A protein surface that mixes nonpolar and charged side chains poses a double problem: a binder has to displace water from the first kind without leaving the second buried and unpaired. The site in this case was such a mixture, spread over strands, loops and helical segments of an AraC-type arabinose-binding/dimerisation domain-containing protein from Chromobacterium.

Target sequence, possibly a single domain of the protein: MALILAGQAFDADAFDAPVIGIAADMGVHDSGRHCHQRHQLLFAAAGCITIELADTLCLLPPSRAAWIPAGTAHRALMRGVVAYRSLYFAPELPFPAPPLQVLEVNPLLREVIERMAFWPWMSRPSGSGACWRYSRGIAGG

Starting design, a 64-residue minibinder: MKKYKGKLLNVENQSAEEIKEGLRELKEENGENFKSLMRFYVKYGENTPKDLRYKKLVREVLAE

Folding the sequences together gives this model.
């Protein structure tokens, strides 16, 4: 289980892996309005996230996820316990980034998101920082 | 949580056609976002035996 410590800043743009996964159990949380250079898939495996996009609020229960293109300003609000999942994708991947969209999530898509968000826990740097997962597309062995 | 993960990732309990039908539903529902997310998964996701089977089925649905 990946964890993000309260009060620790996370900068998705500080990593050079092609995909970064974050999985955390979150309580009451307000990300503040922000953007980043990576595309993001935002998902709640349990609970509900409210995402603020320009002048629109979208609810993300477990049947939905938000695809947020690079550079898009957004704010995530969690008013209760949420099984938070985010995937951060490098902006220069070899296919067009799709536009901002709320996606329908079935059990197969949920499993793909979970596998990318949790794998591997043991790769994170030592110390008390947030838990990080990255993928290079090449596995040893 | 283990039961949930085992049920959904347990390819021994779902045929290739059942998985592909679920993937086709996602393709119909989500359009280009599904395609891009699945291409990320195929290219950069883990390569466990379960992932390799899922990736093969994803490639087949994307080629349709």
């Amino acid at each position: 289980m990946a964890l993000i410590l309260a009060g620790q800043a996370f900068d998705a743009d500080a990593f050079d892996a092609p995909v970064i996964g974050i999985a955390a159990d979150m309580g009451v949380h307000d990300s503040g309005r922000h953007c980043h250079q990576r595309h993001q898939l935002l998902f709640a495996a349990a609970g509900c996230i409210t995402i603020e996009l320009a002048d629109t609020l979208c609810l993300l229960p477990p049947s939905r996820a938000a695809w947020i293109p690079a550079g898009t300003a957004h704010r995530a609000l969690m008013r209760g316990v949420v099984a938070y999942r985010s995937l951060y994708f490098a902006p220069e991947l070899p296919f067009p980034a799709p536009p901002l969209q709320v996606l329908e999530v079935n059990p197969l898509l949920r499993e793909v998101i979970e596998r990318m968000a949790f794998w591997p826990w043991m790769s994170r740097p030592s110390g008390s920082g947030a838990c990080w997962r990255y993928s290079r597309g090449i596995a040893g062995g | 949580m283990k039961k949930y993960k085992g049920k959904l990732l347990n390819v021994e309990n779902q045929s290739a056609e059942e998985i592909k039908e679920g993937l086709r539903e996602l393709k119909e529902e989500n359009g280009e976002n599904f395609k891009s997310l699945m291409r990320f998964y195929v290219k950069y996701g883990e390569n466990t035996p379960k992932d390799l089977r899922y990736k093969k089925l994803v490639r087949e649905v994307l080629a349709e």

Every structure and binding effect described here was computed, and none was measured. Each candidate was made from the best design so far, called the template, and compared with it.

## Candidate 1: two loop positions

With p.Leu8Ile and p.Glu46Leu, the candidate scored about level with the starting design, which remained the template. One edit rearranged the branching of a loop side chain, and the other replaced a loop carboxylate with hydrocarbon. Neither design could be placed reliably on the target, so there were no contacts to interpret.

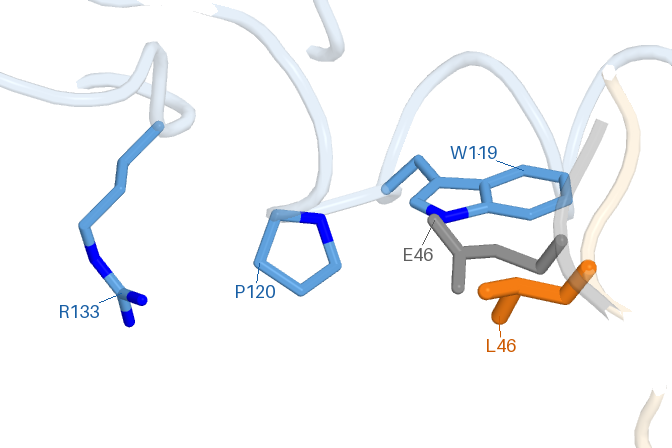
The p.Glu46Leu edit, with the old side chain in gray, the new one in orange, and target Trp119, Pro120 and Arg133 in blue. Here and below, any dashes link polar atoms that lie close in one sampled model; the discussion ignores those that don't recur across predictions.

## Candidate 2: a longer amide and a reversed charge

The pair p.Asn30Gln and p.Arg39Glu scored below the template and was dropped. It lengthened an amide in a binder loop and turned a positive charge negative in helix 2. The binding geometry remained uncertain, and the loss could not be assigned to either edit.

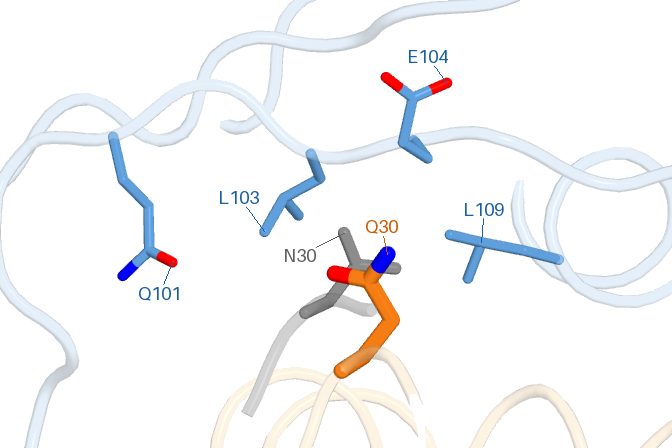
The p.Asn30Gln edit with target Gln101, Leu103, Glu104 and Leu109.

## Candidate 3: aspartate at position 40

On its own, p.Phe40Asp scored below the template. Helix 2 exchanged an aromatic ring for a small carboxylate, which is costly to remove from water. The position may have needed a nonpolar side chain, though no dependable model of the complex supported that reading. Binder Phe40 stayed.

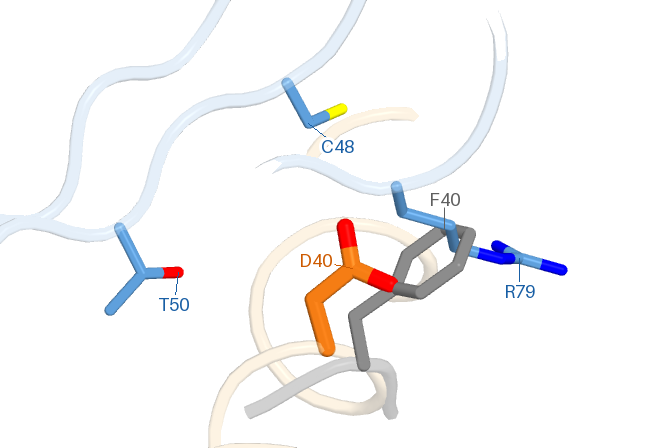
The p.Phe40Asp edit, with the old binder laid onto the new pose, beside target Cys48, Thr50 and Arg79.

## Candidate 4: from acid to amide

The edit p.Glu32Gln left the score essentially unchanged and was not kept. It removed a negative charge from helix 2 while preserving the size of the side chain. The binder still had no settled position on the target.

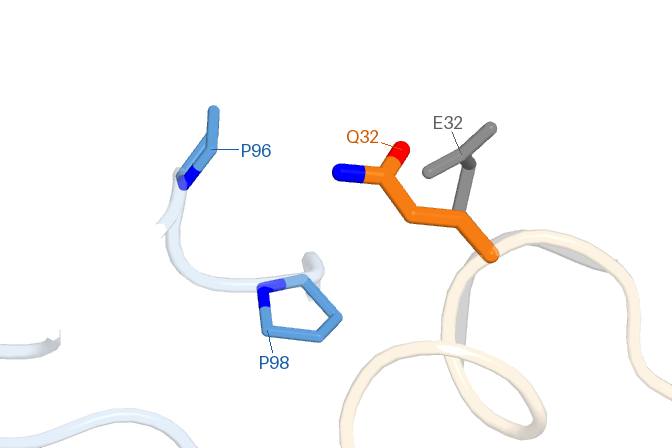
The p.Glu32Gln edit near target Pro96 and Pro98.

## Candidate 5: alanine at position 33

The candidate carrying p.Asn33Ala scored above the template and replaced it. For the first time the complex was modelled with confidence, and binder Ala33, in helix 2, rested against target Pro98, Gln101 and Leu103. A methyl group is easier to bury than an amide, and alanine favors a helix more than asparagine does. Either property could have helped seat this stretch.

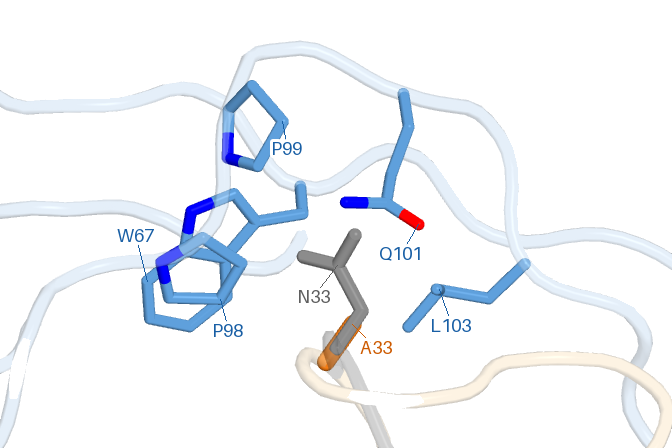
The p.Asn33Ala edit among target Trp67, Pro98, Pro99, Gln101 and Leu103.

## Candidate 6: along one face of helix 2

Together, p.Ser36Ala and p.Phe40Met scored above the template, and both were carried forward. Binder Ala36 met target Phe95 and Pro98 as serine had, but brought no hydroxyl to these nonpolar rings. Binder Met40 retained the contacts with target Phe89, Leu93 and Phe95 and also reached Val19, perhaps because its flexible chain followed the surface better than a rigid ring. Nearby, binder Glu32 came against target Pro98. The shares of the two edits were not separated.

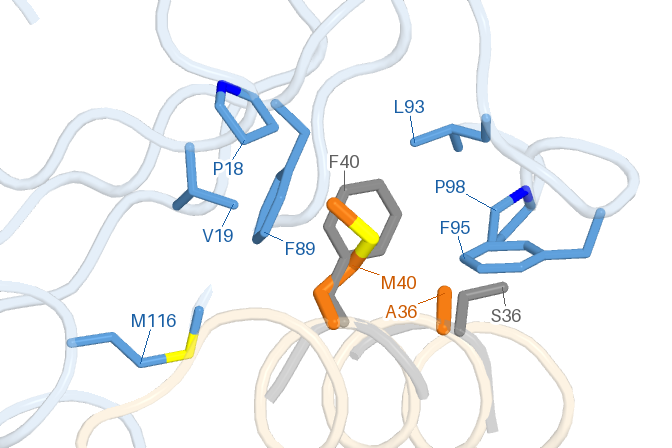
The p.Phe40Met and p.Ser36Ala edits with target residues including Val19, Phe89, Leu93, Phe95 and Pro98.

## Candidate 7: positions 34 and 36

Combining p.Phe34Trp with p.Ala36Gln gave a candidate that scored below the template and was set aside. Binder Phe34 had grazed target Leu103, whereas tryptophan found no lasting partner. Binder Gln36 stayed against target Phe95 and Pro98 and added a hydrogen bond to the backbone of Pro96. That bond may not have repaid the cost of dehydrating an amide, although the tryptophan could equally have been responsible.

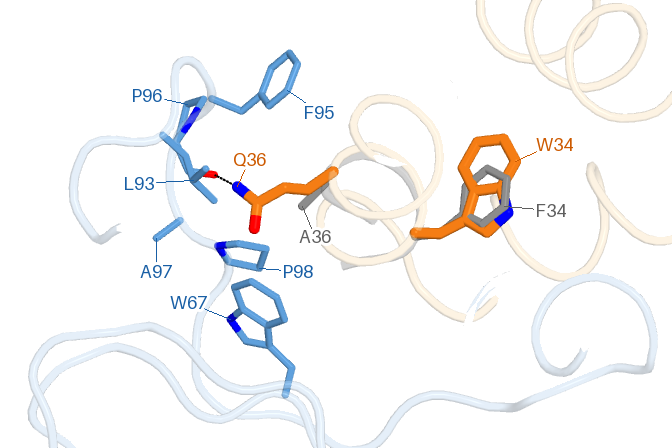
The p.Ala36Gln and p.Phe34Trp edits with target residues including Trp67, Phe95, Pro96 and Pro98.

## Candidate 8: positions 8, 33 and 50

The edits p.Leu8Gln, p.Ala33Leu and p.Lys50Glu scored below the template, and none was retained. Binder loop position 8 had no stable contact before or after. Binder Leu33 added target Trp67 and Pro98 to the Gln101 and Leu103 that alanine touched in this template. However, binder Glu32 and Ala36 lost target Pro98, and binder Asn30 lost its hydrogen bond to the backbone of target Glu104, suggesting that leucine propped its neighbors away.

In helix 3, binder Lys50 had paired with target Glu111 while lying near the positive Arg115. Glutamate reversed the arrangement, still leaving an attraction beside a repulsion.

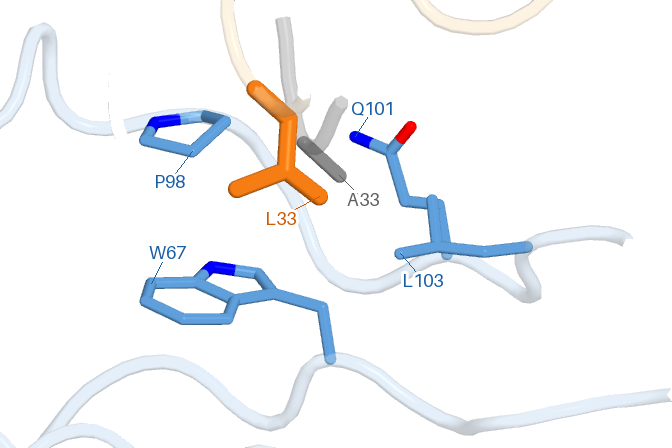
The p.Ala33Leu edit with target Trp67, Pro98, Gln101 and Leu103.

## Candidate 9: three ring side chains

A candidate bearing p.Gln14Phe, p.Asn30His and p.Tyr54Phe scored below the template, which stood. Binder position 14 lost its faint contact with target Leu108, while binder His30 preserved the contact with target Leu103 and the hydrogen bond to the Glu104 backbone. Without its hydroxyl, the ring at binder position 54 moved from target Glu111 to Leu108 and Val112. The whole binder shifted, and its Val11 left target Pro107 and Leu108. That displacement may have outweighed the new packing.

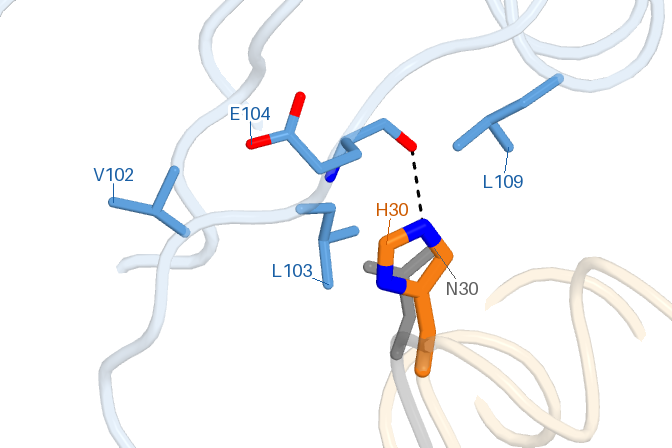
The p.Asn30His edit beside target Val102, Leu103, Glu104 and Leu109.

## Candidate 10: methionine at position 50

With p.Lys50Met, the design scored on a par with the template, so lysine stayed. Methionine still lay against target Arg115, but gave up both the salt bridge to target Glu111 and the repulsion from the arginine, changes that plausibly cancelled. Elsewhere, binder Tyr54 gained contact with target Val112 and a hydrogen bond to the Leu108 backbone, while binder Val11 and Asp51 parted from target Pro107 and Arg115, respectively.

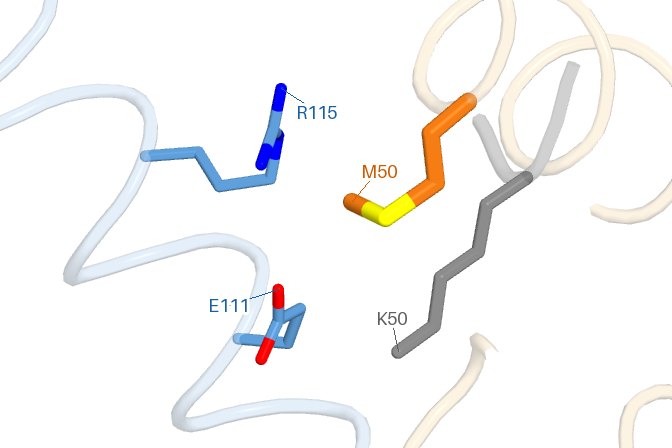
The p.Lys50Met edit with target Glu111 and Arg115.

## Candidate 11: two conservative exchanges

The pairing of p.Ile19Leu and p.Lys50Arg scored above the template and took its place. In helix 1, binder Leu19 met target Leu108 as isoleucine had. Binder Arg50 kept the salt bridge to target Glu111 and remained near Arg115, though no longer pressed against it. The new contacts lay elsewhere: the backbone of binder Gly22 formed a hydrogen bond with target Asn106, and binder Tyr54 reached target Leu108. A small adjustment in seating, from either edit, was a possible explanation.

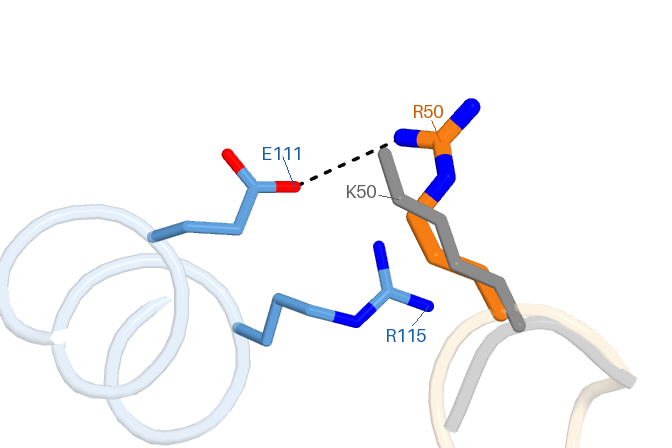
The p.Lys50Arg edit beside target Glu111 and Arg115.

## Candidate 12: positions 14, 30 and 54 again

Introducing p.Gln14Met, p.Asn30Asp and p.Tyr54Ser put the score below the template's, and the edits were discarded. The binder adopted a different pose, with its position 14 still unengaged. Binder Asn30 had touched target Leu103 and bonded to the Glu104 backbone, whereas aspartate, whose charged side chain cannot donate a hydrogen bond, merely brushed target Val19 and Met116. Binder Tyr54 had covered target Leu108, Glu111 and Arg115, and serine scarcely reached Leu108. Losing both supports probably allowed the rearrangement.

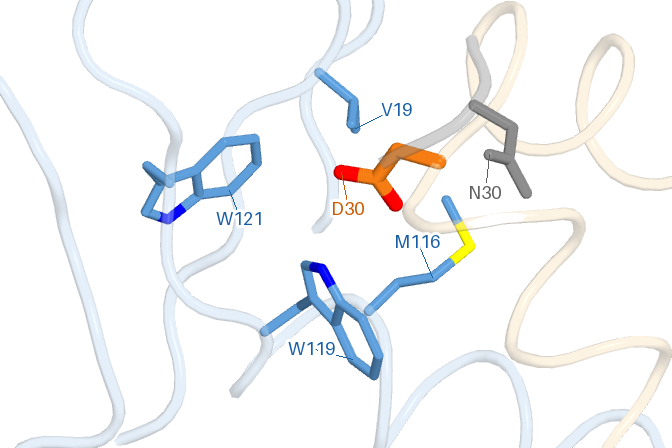
The p.Asn30Asp edit, with the old binder laid onto the new pose, and target Val19, Met116, Trp119 and Trp121.

## Candidate 13: positions 8, 19 and 36

The set p.Leu8Met, p.Leu19Tyr and p.Ala36Val scored far below the template and went no further. Locally, little seemed amiss: binder Met8 engaged target Asn106 and Pro107, binder Tyr19 kept target Leu108, and binder Val36 added target Trp67. Yet binder Leu23 and Tyr54 both came off target Leu108, and the bond between binder Gly22 and target Asn106 disappeared. The larger tyrosine may have crowded the group around Leu108, or the branched valine may have suited helix 2 poorly.

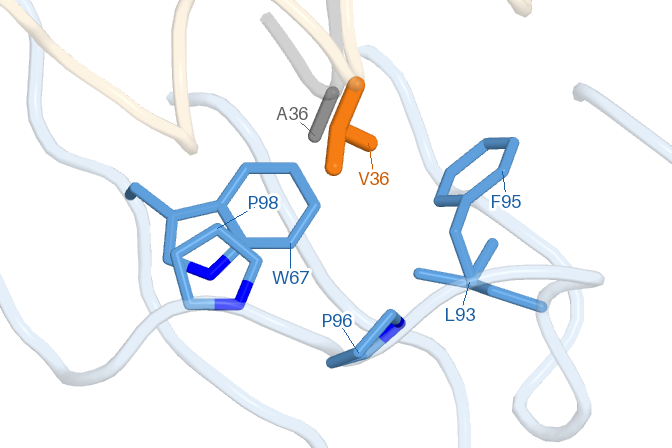
The p.Ala36Val edit among target Trp67, Leu93, Phe95, Pro96 and Pro98.

## Candidate 14: three leucines replaced

With p.Leu9Glu, p.Leu26Ile and p.Leu52Lys, the candidate scored above the template, and all three edits were kept. Binder Glu9, in a loop, lightly touched the oppositely charged target Arg110 as well as Pro107. Binder Ile26 held the same target partners as leucine, Asn106 and Leu109. Position 52 in helix 3 stayed off the interface, where lysine presumably suited solvent better.

Binder Val11 gained target Glu111, binder Ala36 gained target Trp67, and binder Asn30 moved its hydrogen bond from the backbone of target Glu104 to that of Val102. Binder Gly22 and Glu29 lost contacts, however, and no single cause stood out.

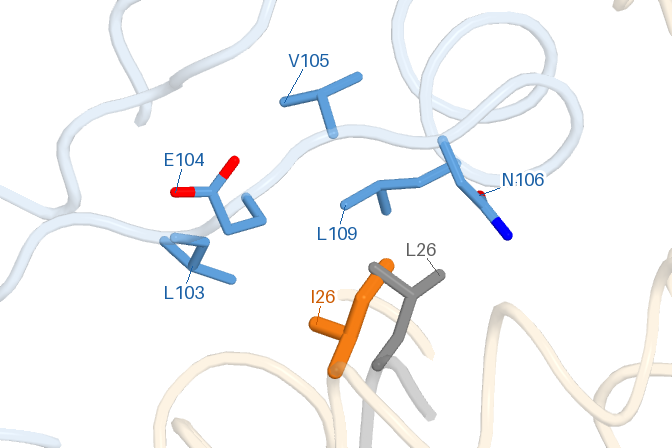
The p.Leu26Ile edit with target Leu103, Glu104, Val105, Asn106 and Leu109.

## Candidate 15: the amino-terminal loop

The edits p.Tyr4Trp and p.Val11Arg scored far below the template and were rejected. Binder Tyr4 had rested on target Pro107, but tryptophan made no persistent contact. Binder Val11 had lain against target Pro107 and Glu111, and arginine offered only a salt bridge to Glu111. Farther away, binder Met38 left target Leu109, and binder Thr48 lost its hydrogen bond to target Arg115. The new ion pair apparently could not compensate for the lost packing.

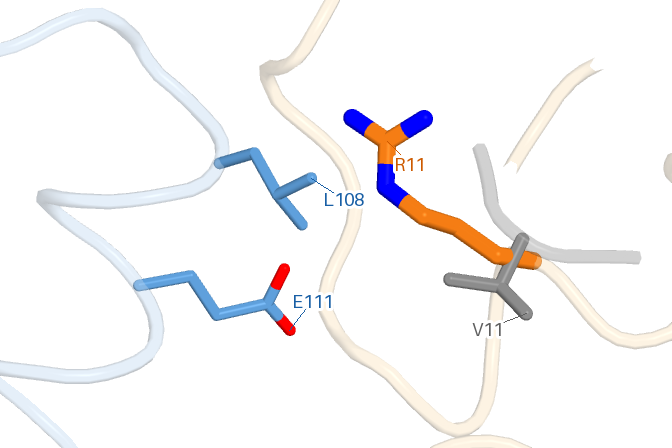
The p.Val11Arg edit, with the old binder laid onto the new pose, near target Leu108 and Glu111.

## Candidate 16: where helix 2 meets a loop

Together, p.Tyr44Asp and p.Gly45Tyr sent the score far below that of the template, which was retained. Binder Tyr44 had covered target Pro18 and Val19, and binder Gly45 had just reached target Trp119. After the edits, no reliable binding geometry remained. A carboxylate would be a poor partner for that nonpolar patch, and replacing glycine may have strained the turn out of the helix.

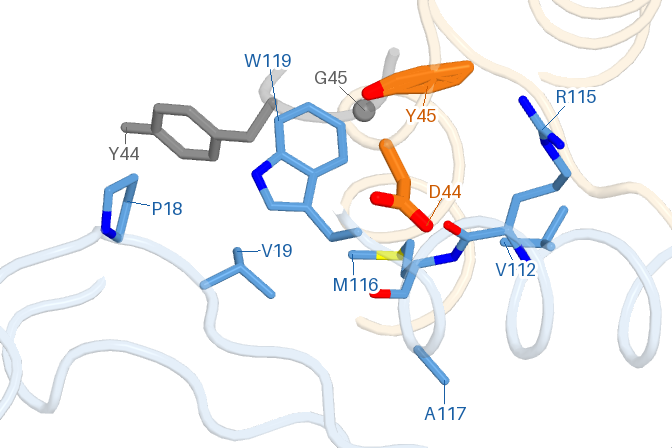
The p.Tyr44Asp and p.Gly45Tyr variant laid onto the earlier design's pose, with target residues including Pro18, Val19 and Trp119.

## Candidate 17: serine at position 23

Alone, p.Leu23Ser scored below the template and was not adopted. Leucine in helix 1 had packed against target Leu108, whereas the short, polar serine only skimmed Asn106 and Leu108. Binder Ile26 also lost target Leu109, and binder Ala36 lost target Trp67. Although binder Ala33 and Phe34 picked up contacts, this isolated edit suggested a need for nonpolar bulk at position 23.

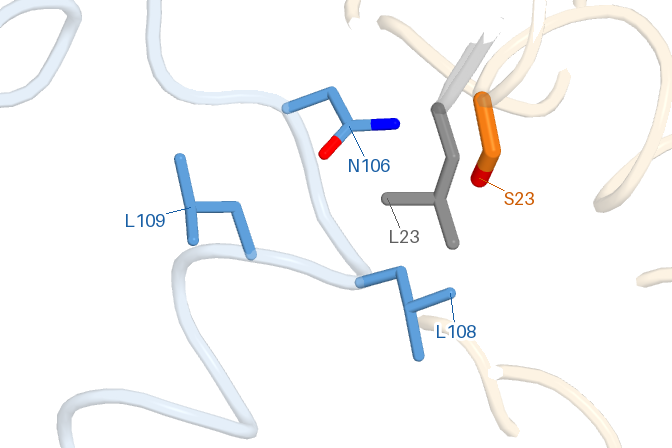
The p.Leu23Ser edit with target Asn106, Leu108 and Leu109.

## Candidate 18: positions 10 and 23

The combination of p.Asn10Asp and p.Leu23Asn scored far below the template, and neither edit survived. Binder position 10 lost its slight contact with target Pro107, and binder position 23 disengaged from target Leu108. As the pose shifted, binder Val11 and Leu19 lost their partners too, while new contacts included a salt bridge between binder Lys27 and target Glu104. A polar residue again seemed ill suited to position 23, though the added loop charge may have contributed.

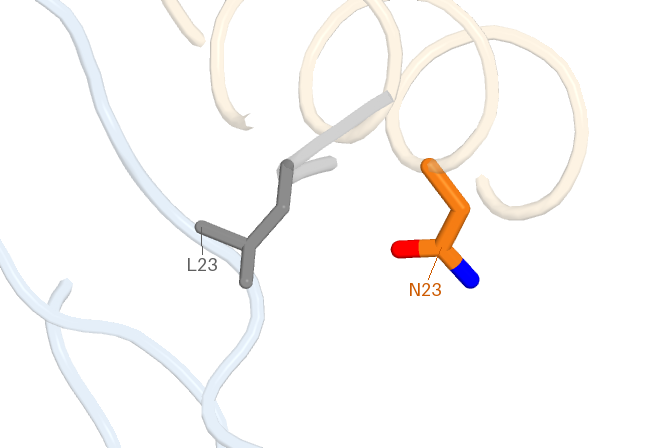
The p.Leu23Asn edit, with the old binder laid onto the new pose and no target residue close enough to draw.

## Candidate 19: proline at position 31

The single edit p.Gly31Pro scored above the template and was kept. Neither residue made steady contact with the target, so the effect was probably indirect. Proline restricts the backbone and is often well tolerated at the start of a helix, where it may have steadied helix 2 relative to helix 1. The backbone of binder Leu19 gained a hydrogen bond to target Asn106, and binder Leu23 reached target Leu109. Binder Leu37 exchanged target Leu109 for Trp67, while binder Thr48 lost its bond to target Arg115.

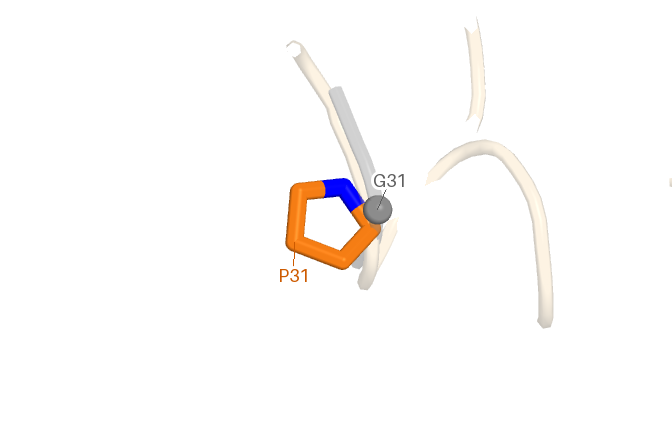
The p.Gly31Pro edit, with no target residue near enough to be shown.

## The resulting interface

Candidate 19 was the best design overall, scoring far above the start with a confidently predicted interface. It carried p.Leu9Glu, p.Ile19Leu, p.Leu26Ile, p.Gly31Pro, p.Asn33Ala, p.Ser36Ala, p.Phe40Met, p.Lys50Arg and p.Leu52Lys.

Final sequence: MKKYKGKLENVENQSAEELKEGLREIKEENPEAFKALMRMYVKYGENTPRDKRYKKLVREVLAE

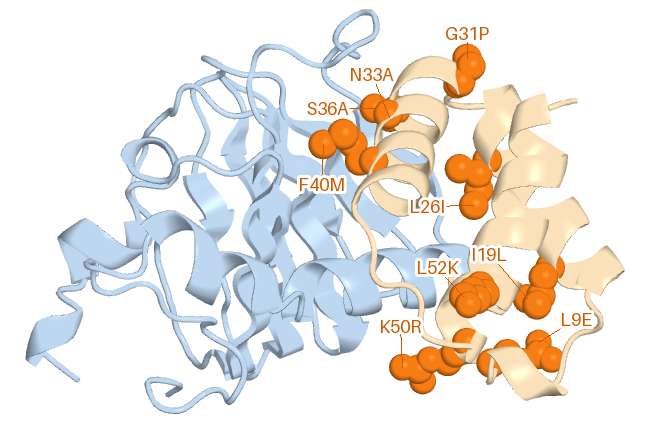
The whole final complex, with the target in pale blue, the binder in pale orange, and side chains that differ from the start as orange spheres.

The predictions favored a nonpolar face on helix 2, graded in size. Small binder residues, Ala33 and Ala36, lay close against target Trp67 and Pro98, while the larger Leu37, Met40 and Tyr44 of the binder covered target Leu41, Phe89, Leu93, Phe95 and Pro18. A second nonpolar group, binder Val11, Leu19, Leu23, Ile26 and Tyr54, surrounded target Pro107, Leu108 and Leu109. Between helices 1 and 2, the favored residues were Asn30, bonded to the target backbone, and the rigid Pro31. Single edits supported Ala33, Leu23 and Pro31 directly, while the other preferences rested mainly on combined edits and modelled contacts.

Charge gave less clear guidance. Binder Glu46 and Asp51 paired with target Arg115 in the final model, but binder Arg50 no longer bridged to target Glu111, and removing the charge at position 50 had earlier made little difference. The predictions weighed against polar residues at binder position 23, aspartate at 40 and, less certainly, aspartate at 44 or added bulk at 19, 33, 36 and 45. Throughout, they favored keeping both nonpolar patches closely covered over gaining a salt bridge or hydrogen bond at the expense of that fit.